A site that mixes exposed hydrocarbon with charged side chains poses a double problem: a binder must cover the nonpolar surface while supplying partners for the polar groups it takes out of water. The target here, a bacterial DUF7718 domain-containing protein, presented such a site across its strands and neighbouring loops. All structures and binding outcomes below were computed predictions, not experimental measurements.

Target sequence: MPNKFRRHKKRFRLPRDFILPVKQSKLIEETDKLTRHSFPLSDNERITYVYSRNKRNKITEIISVIYDLFIQGEWVTVIYYDSAHGSLHRHETISFEDRRDITTEENVKKKGTRERWLTWAIKDIQKRSSYYKKLFLKRSNTRIDKLN

Starting minibinder, 64 residues: MTFLERLEAGEDAADLFRQALPHAISQGDDEMTAFFLLARLKNGGHDPEINFRLVREYAERQEQ

Backbone model:
Amino acid sequence: MPNKFRRHKKRFRLPRDFILPVKQSKLIEETDKLTRHSFPLSDNERITYVYSRNKRNKITEIISVIYDLFIQGEWVTVIYYDSAHGSLHRHETISFEDRRDITTEENVKKKGTRERWLTWAIKDIQKRSSYYKKLFLKRSNTRIDKLN
Amino acid sequence: MTFLERLEAGEDAADLFRQALPHAISQGDDEMTAFFLLARLKNGGHDPEINFRLVREYAERQEQ
């Protein structure tokens, strides 16, 4: 896959026009680099992920690890992982017709490094994408009227 | 329902904010991704006015 999805992978920074509280300034200095990566799993499936790193190149947060399907001209997220609350969580989109998400696993990982959590999340999607896809498509066939 | 329809229907802006961030990442909107992350960092998602404004801006982009 060409690197078109990575033209902004070069470390973009949070906009400077937001005034930061004093207590948060230390955190910003340690997580000043965000990196976005994307690669295909197939012609119509991809993984996209973003994480933050501190000055020592240690991952401080998994912003998101996303599994997408290309359906009817758009990329639709099937599941995503994040570490916003200090542990790795998985969220799943209800269906193609109802794009809200729900948290299906709150504490997938609680111990270990964020680097290991990132690798695990990516490998989980690579291994189980067919399962997540099947569930998403099944819900799309049966749930729209009940959710709307 | 689009993000704009959900916002106008009165859905909680914090829930929409949480869902808009991964959506912006997936769609490659690095500018909105950065704004969502900055707002979360500064206020932990607890400022409903900022959350509403950012979700609305993003939702309007999605309607183009």
């Amino acid at each position: 896959m060409p690197n078109k999805f990575r033209r902004h992978k070069k470390r973009f920074r949070l906009p400077r026009d937001f005034i930061l509280p004093v207590k948060q300034s230390k955190l910003i200095e340690e997580t000043d680099k965000l990196t976005r990566h994307s690669f295909p799993l197939s012609d119509n499936e991809r993984i996209t992920y973003v994480y933050s790193r501190n000055k020592r190149n240690k991952i401080t947060e998994i912003i998101s690890v996303i599994y997408d399907l290309f359906i009817q001209g758009e990329w639709v997220t099937v599941i995503y992982y994040d570490s916003a609350h200090g542990s790795l969580h998985r969220h799943e989109t209800i269906s193609f017709e109802d794009r809200r998400d729900i948290t299906t696993e709150e504490n997938v990982k609680k111990k270990g490094t964020r680097e290991r959590w990132l690798t695990w999340a990516i490998k989980d999607i690579q291994k189980r994408s067919s399962y997540y896809k099947k569930l998403f498509l099944k819900r799309s066939n049966t749930r729209i009227d009940k959710l709307n | 329902m689009t993000f704009l329809e959900r916002l106008e229907a009165g859905e909680d802006a914090a829930d929409l904010f949480r869902q808009a961030l991964p959506h912006a990442i997936s769609q490659g909107d690095d500018e909105m991704t950065a704004f969502f992350l900055l707002a979360r960092l500064k206020n932990g998602g607890h400022d409903p006015e900022i959350n509403f404004r950012l979700v609305r801006e993003y939702a309007e982009r999605q309607e183009q």

Two binder helices made most of the contacts. On helix 2, P22 lay against target Y80 and I25 against target V50 and I66, while R18 formed a salt bridge with target D101. On helix 3, A34, F35 and L38 covered a nonpolar target loop containing F12, L14, P15 and F18. Binder L37 met target L34 and I63, and binder R40 paired with target E61.

Trial 1 combined R6M, L21M, L38N and N43D, and predicted engagement with the target was impaired. Binder L38 had rested on target L14, P15 and F18, whereas asparagine only grazed target I28, and the binder shifted. The methionines kept the contacts of their predecessors, and position 43 had no lasting partner either way. Lost nonpolar cover was a plausible cause, though it was not tested alone.

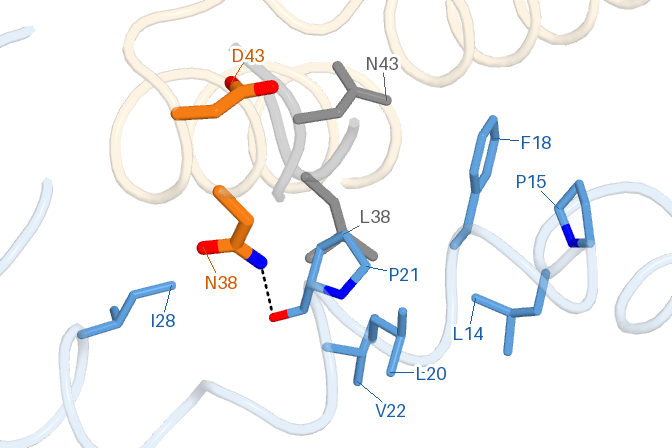
L38N and N43D near target L14, P15, F18 and I28, with old side chains gray, new ones orange and target residues blue. In every panel, a dashed line is a polar contact in that particular model; some don't hold up in repeat predictions, and the text doesn't count them.

With R18N, Q19Y, I25H and F35W, trial 2 ranked far below the starting design in predicted binding. No reliable placement emerged, so the new contacts were unknown. The substitutions removed the charge paired with target D101 and put a polar ring where I25 had fitted against target V50 and I66. Either could have mattered, as could the added bulk at binder positions 19 and 35.

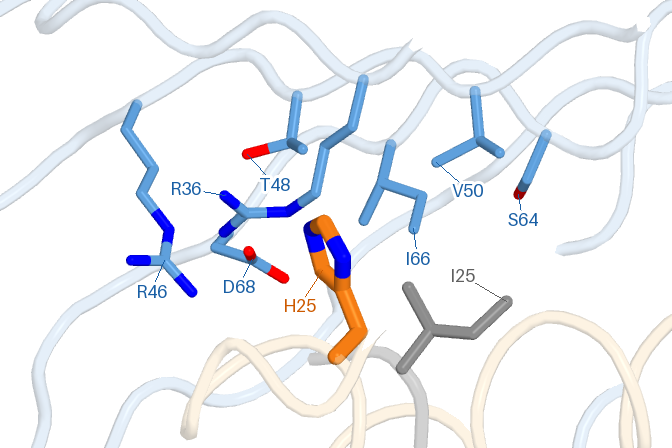
I25H among target R36, V50 and I66.

In trial 3, R18T with R40E was a large loss for predicted binding, and the complex could not be modelled with confidence. Both binder arginines had formed salt bridges. Threonine offered no charge to target D101, and glutamate would have faced target E61 with a like charge. This suggested that at least one of the two pairings was important.

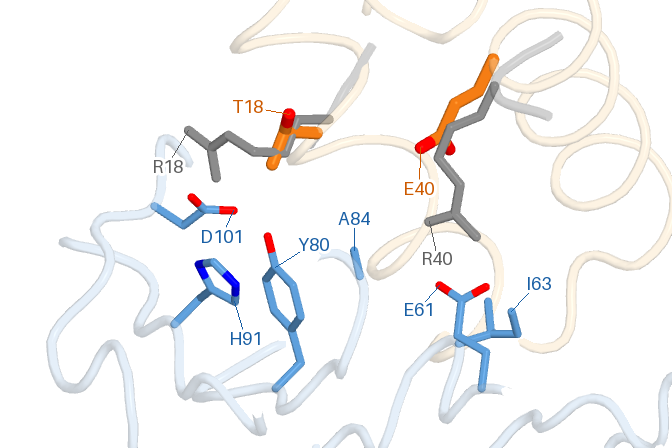
R18T and R40E laid onto the earlier design's pose, near target D101 and E61.

Trial 4, L37I on helix 3, signalled a possible gain in predicted affinity. Isoleucine touched target L34 and I63 as leucine had, but it branches closer to the backbone and may have seated the helix differently. Binder R40 gained hydrogen bonds to the backbone of target I62 and I63, and binder P22 replaced S26 against target I66. This became the best design so far, and L37I was carried forward.

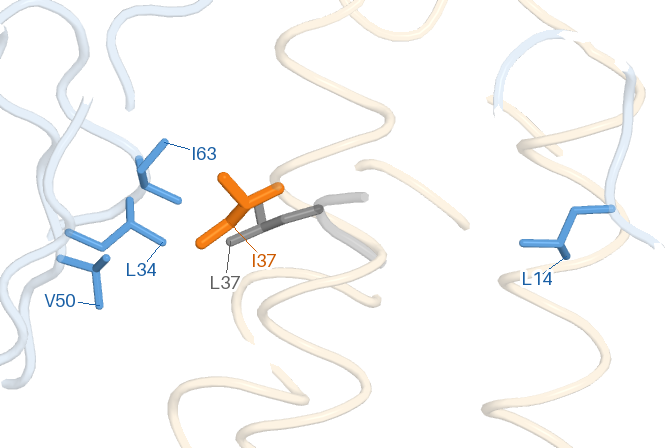
L37I beside target L34 and I63.

When the binder took on S26N in trial 5, its modelled engagement was greatly impaired. This helix 2 serine had hydrogen-bonded to target R46 and D68. Asparagine kept those bonds and added one to target T77, so the contacts did not explain the loss. An extra hydrogen bond need not help, since a buried amide must also give up its bonds to water.

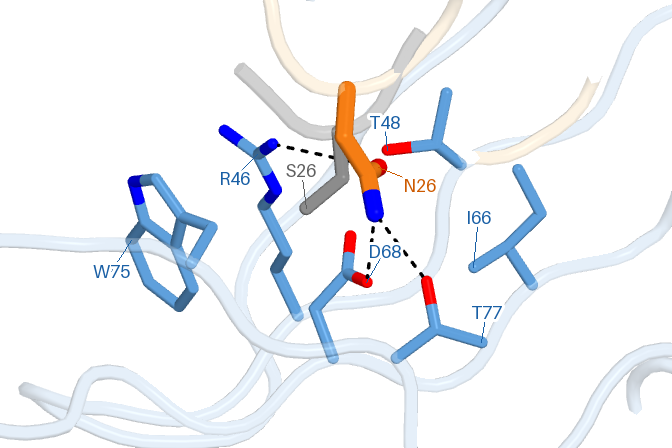
S26N among target R46, D68 and T77.

With I50V, trial 6 ranked alongside the best design so far in predicted binding. Binder I50, on helix 4, had reached target F18, and the shorter valine made no lasting contact. That interaction apparently contributed little, and isoleucine was retained.

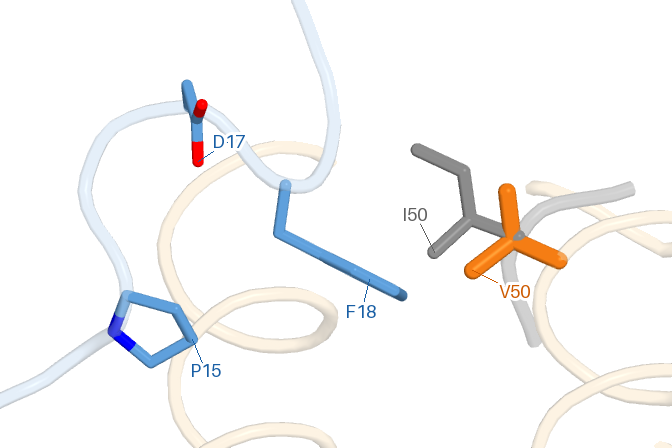
I50V near target P15, D17 and F18.

I50R, in trial 7, was computed to be neutral for binding and was not kept. Arginine also lost touch with target F18. Elsewhere, binder D30 gained contact with target F12, while binder R40 lost its salt bridge to target E61. Position 50 thus seemed tolerant, and that salt bridge was apparently not indispensable by itself.

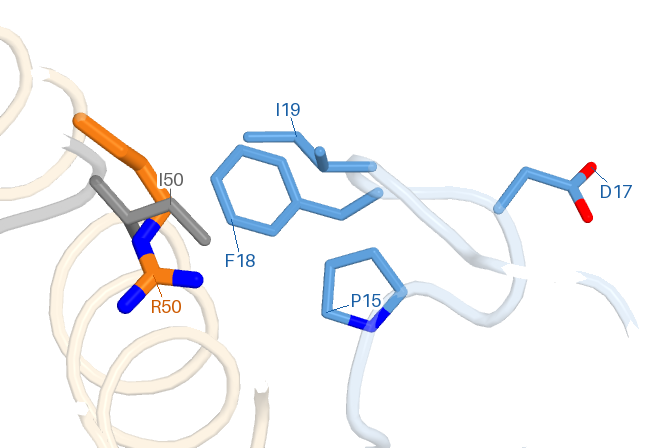
I50R near target D17, F18 and I19.

Trial 8 paired M1Y with R6S and pointed to a possible loss of predicted affinity. The terminal tyrosine reached target R99, but serine on helix 1 gave up the arginine's glancing contact with target R99 and R100. Hydrogen bonds from binder I25 to target R36 and from binder R40 to target I62 also disappeared, so the cost may have been indirect.

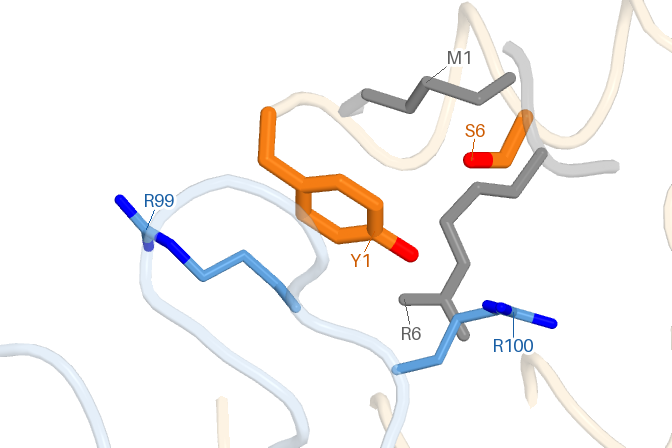
M1Y and R6S near target R99 and R100.

When the binder took on F35K and I37L in trial 9, predicted engagement was preserved. Lysine gave up the phenylalanine's contact with target F18, and the restored leucine still met target L34 and I63. The tie was surprising after trial 4, and suggested that the advantage of isoleucine depended on its surroundings or that lysine offset its removal. Neither substitution was adopted.

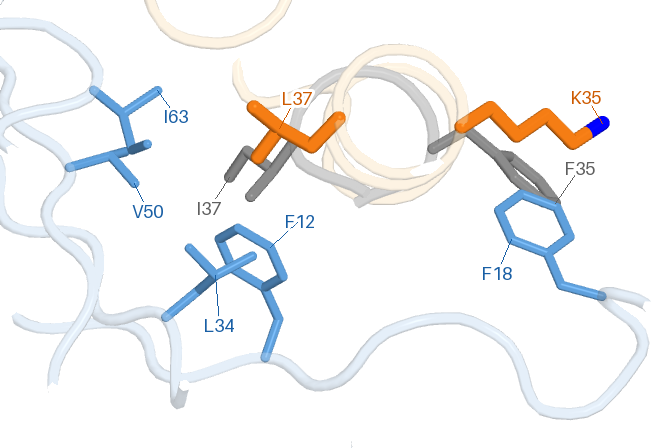
F35K and I37L with target F18, L34 and I63.

With Q19R, L38K, K42E and H46D, trial 10 ranked below the best design so far in modelled binding. Binder R19 stayed against target R100 and D101 but lacked the glutamine's hydrogen bond to D101. Binder positions 38, 42 and 46 lost their respective contacts with target F18, Q24 and, marginally, H85. The binder also moved, and no single cause could be separated.

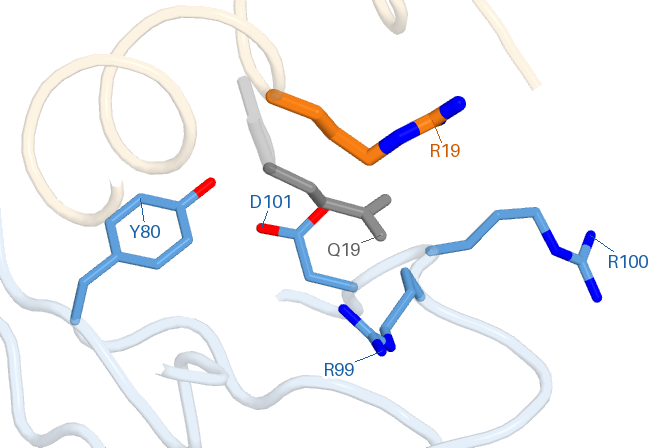
Q19R beside target R100 and D101.

In trial 11, the set R6W, R40Y, L54Y and E57M was a large loss for computed binding and left no dependable model of the complex. Binder R40 had engaged target E61, I62 and I63 through charge, hydrogen bonds and packing, a combination tyrosine could hardly reproduce. It was the likeliest culprit, although binder L54 had also touched target F18, and none of the substitutions was isolated.

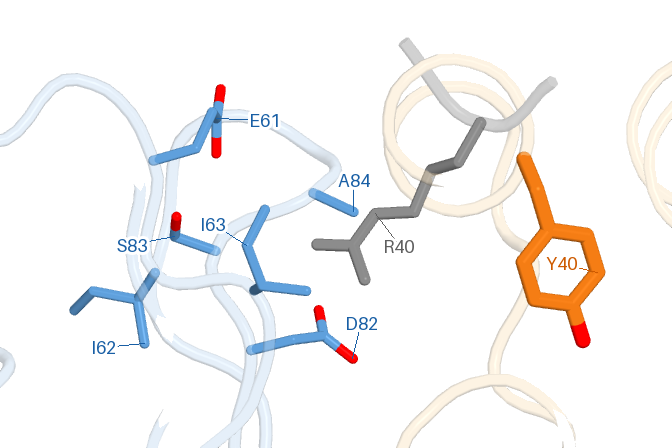
R40Y near target E61, I62 and I63.

Trial 12, L21N, flagged a possibly severe loss of predicted affinity. In the best design so far, this helix 2 leucine lay against target I63; with asparagine, the binder's placement became uncertain. The two side chains are broadly similar in shape, which suggested that the position needed nonpolar character, either to cover the target or to support the binder's own fold.

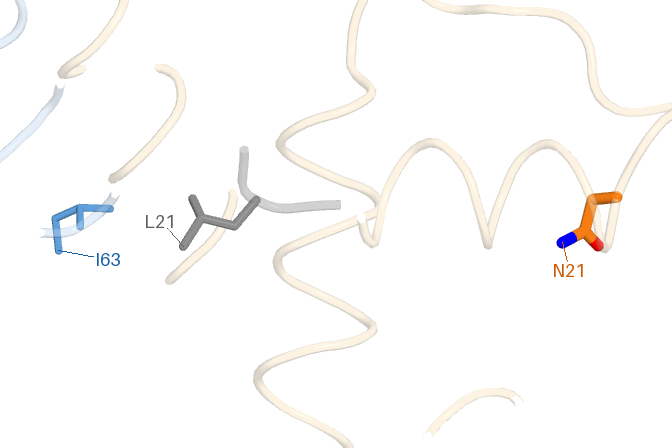
L21N laid onto the earlier design's pose, beside target I63.

Once the binder took on P22L and F35V in trial 13, its expected engagement was impaired. Leucine kept the proline's contacts with target I66 and Y80 and extended to T77, while valine still touched target F18. However, binder Q19 lost its packing against target R100 and D101, and binder L21 left target I63. The longer side chain at position 22 may have propped helix 2 away from the surface.

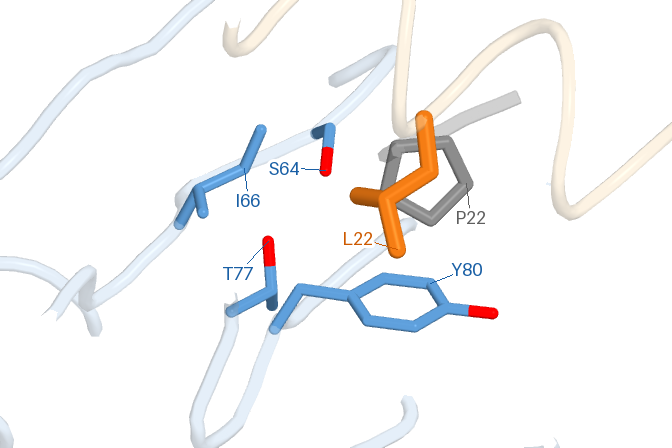
P22L among target I66, T77 and Y80.

With P22V and F35Y, trial 14 ranked above the best design so far in predicted binding. Valine fitted against target I66 and Y80, and tyrosine covered target P15 as well as F18. Binder R18 gained packing on target Y80, although binder R40 lost its hydrogen bonds to the target backbone. Valine is compact and restores the backbone NH that proline lacks, but either substitution could have supplied the benefit. Both were carried forward.

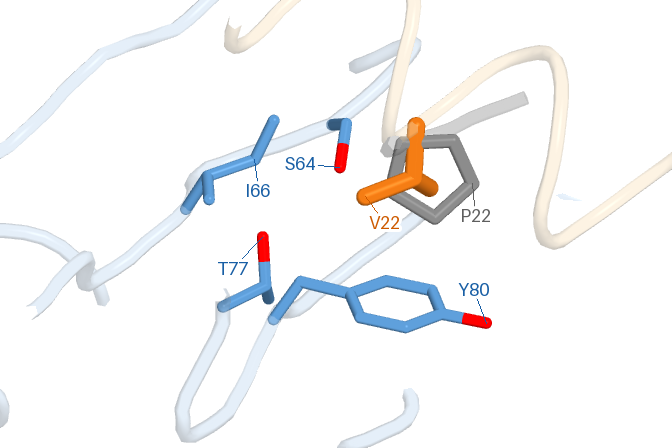
P22V against target I66 and Y80.

A34D, in trial 15, was neutral for modelled binding. The helix 3 alanine had nestled against target F12, L14 and P15, whereas aspartate formed a salt bridge with target R36. The binder shifted, and its D30 lost a salt bridge to target K10. Gains and losses appeared to cancel, and alanine stayed.

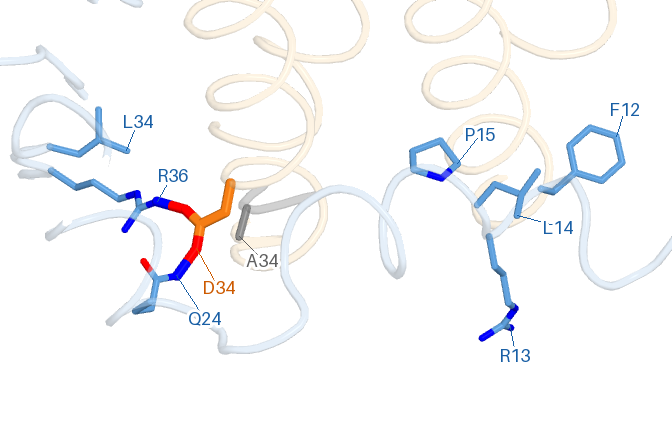
A34D with target F12, L14, P15 and R36.

Trial 16 combined A34W and L38Y, with no evident change in predicted affinity. In a shifted arrangement, tryptophan left the loop that alanine had touched and met target I28. Tyrosine kept the leucine's contact with target F18 and exchanged target L14 for L20 and I28. This broad nonpolar surface seemed to accept more than one way of packing. Neither substitution was kept.

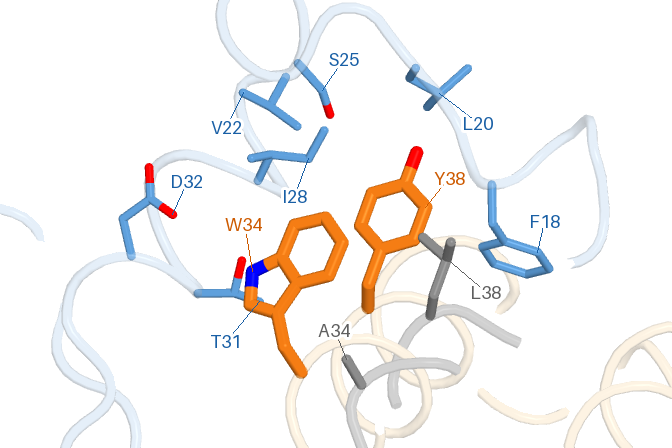
A34W and L38Y near target F18, L20 and I28.

When the binder took on D30Y, Y35I, L38R and A39W in trial 17, predicted engagement was enhanced. All four lay on helix 3, and the binder shifted. Y30 traded the aspartate's salt bridges with target K10 and R36 for packing and a hydrogen bond with R36. Binder I35 met target L14 and F18, while R38 left those residues for target L20 and I28, plausibly using the hydrocarbon part of its long side chain. W39 lost the alanine's contact with target L20.

Hydrogen bonds also returned between binder Q19, I25 and R40 and target D101, R36 and I63, respectively. The gain may therefore have come from the overall seating, and no single substitution could be credited. All four were carried forward.

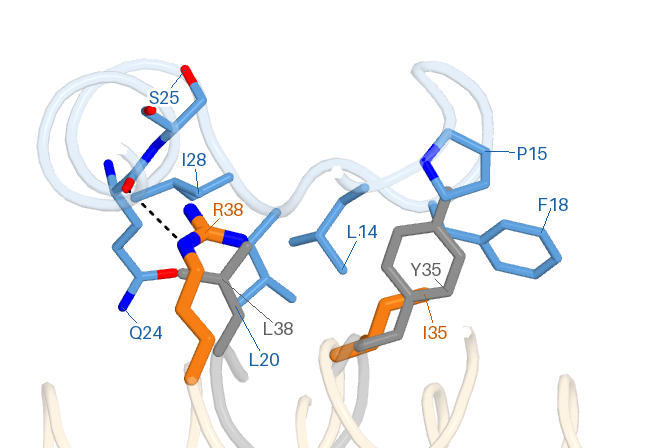
Y35I and L38R with target L14, F18, L20 and I28.

With E31N, trial 18 ranked level with the best design so far in computed binding. The helix 3 glutamate had leaned on target P15, and asparagine found no steady partner. Contact between a charged side chain and a proline ring was probably worth little. The substitution was not adopted.

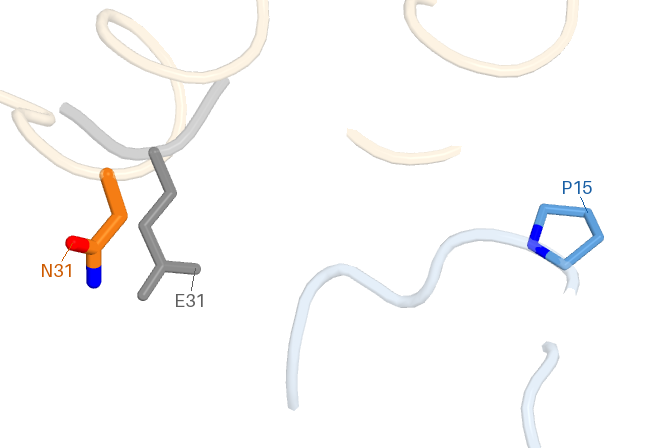
E31N near target P15.

V22M, in trial 19, was a loss for predicted binding. Methionine still touched target Y80 but exchanged target I66 for S64. The binder moved, its R40 lost the hydrogen bond to target I63, and its L41 left target E61. Together with the earlier leucine variant, this suggested that position 22 had little room for a longer side chain.

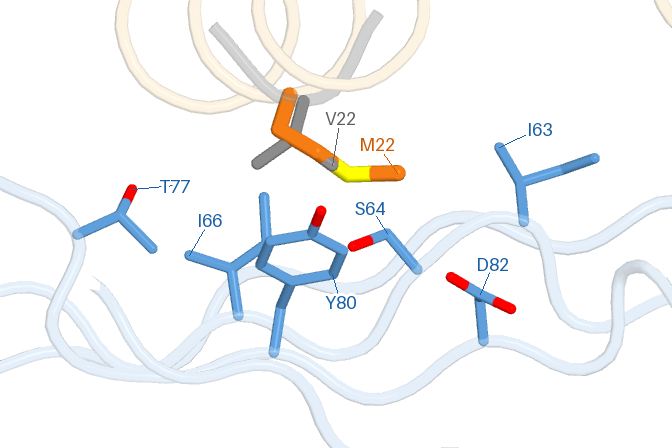
V22M among target S64, I66 and Y80.

The best design overall came from trial 17 and ranked far above the start in predicted binding, with a confidently modelled interface. Relative to the starting sequence, it carried P22V, D30Y, F35I, L37I, L38R and A39W.

Final sequence: MTFLERLEAGEDAADLFRQALVHAISQGDYEMTAIFIRWRLKNGGHDPEINFRLVREYAERQEQ

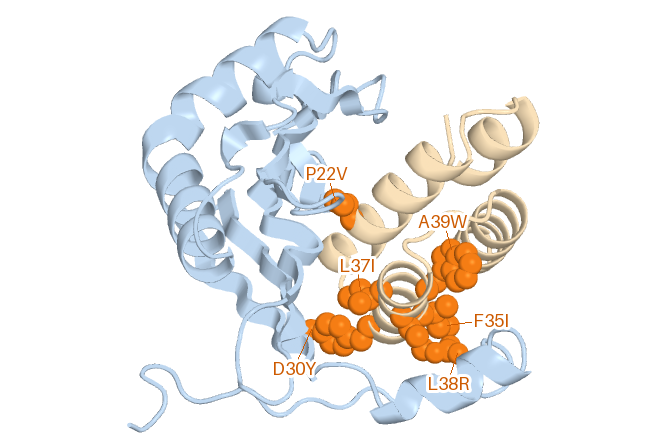
The final complex, with the target pale blue, the binder pale orange and side chains that differ from the start shown as orange spheres.

The predictions favored a binder with closely fitted nonpolar side chains on the target's strands: L21 near target I63, a compact V22 on target I66 and Y80, I25 on target V50 and I66, and I37 on target L34 and I63. Around these, they favored a small serine at binder position 26, facing target R46 and D68, and arginines at 18 and 40, facing target D101 and E61. Every variant that replaced either arginine fared far worse, although these residues, like I25, were never changed alone.

The remainder of helix 3 allowed more variety. The favored combination placed binder Y30 against target R36, I35 on target L14 and F18, and R38 along target L20 and I28, while binder positions 31 and 34, and 50 on helix 4, tolerated the changes tried. The predictions argued against a polar residue at binder position 21, a long one at 22, enlarging the serine at 26, and removing the arginines that faced the target's carboxylates.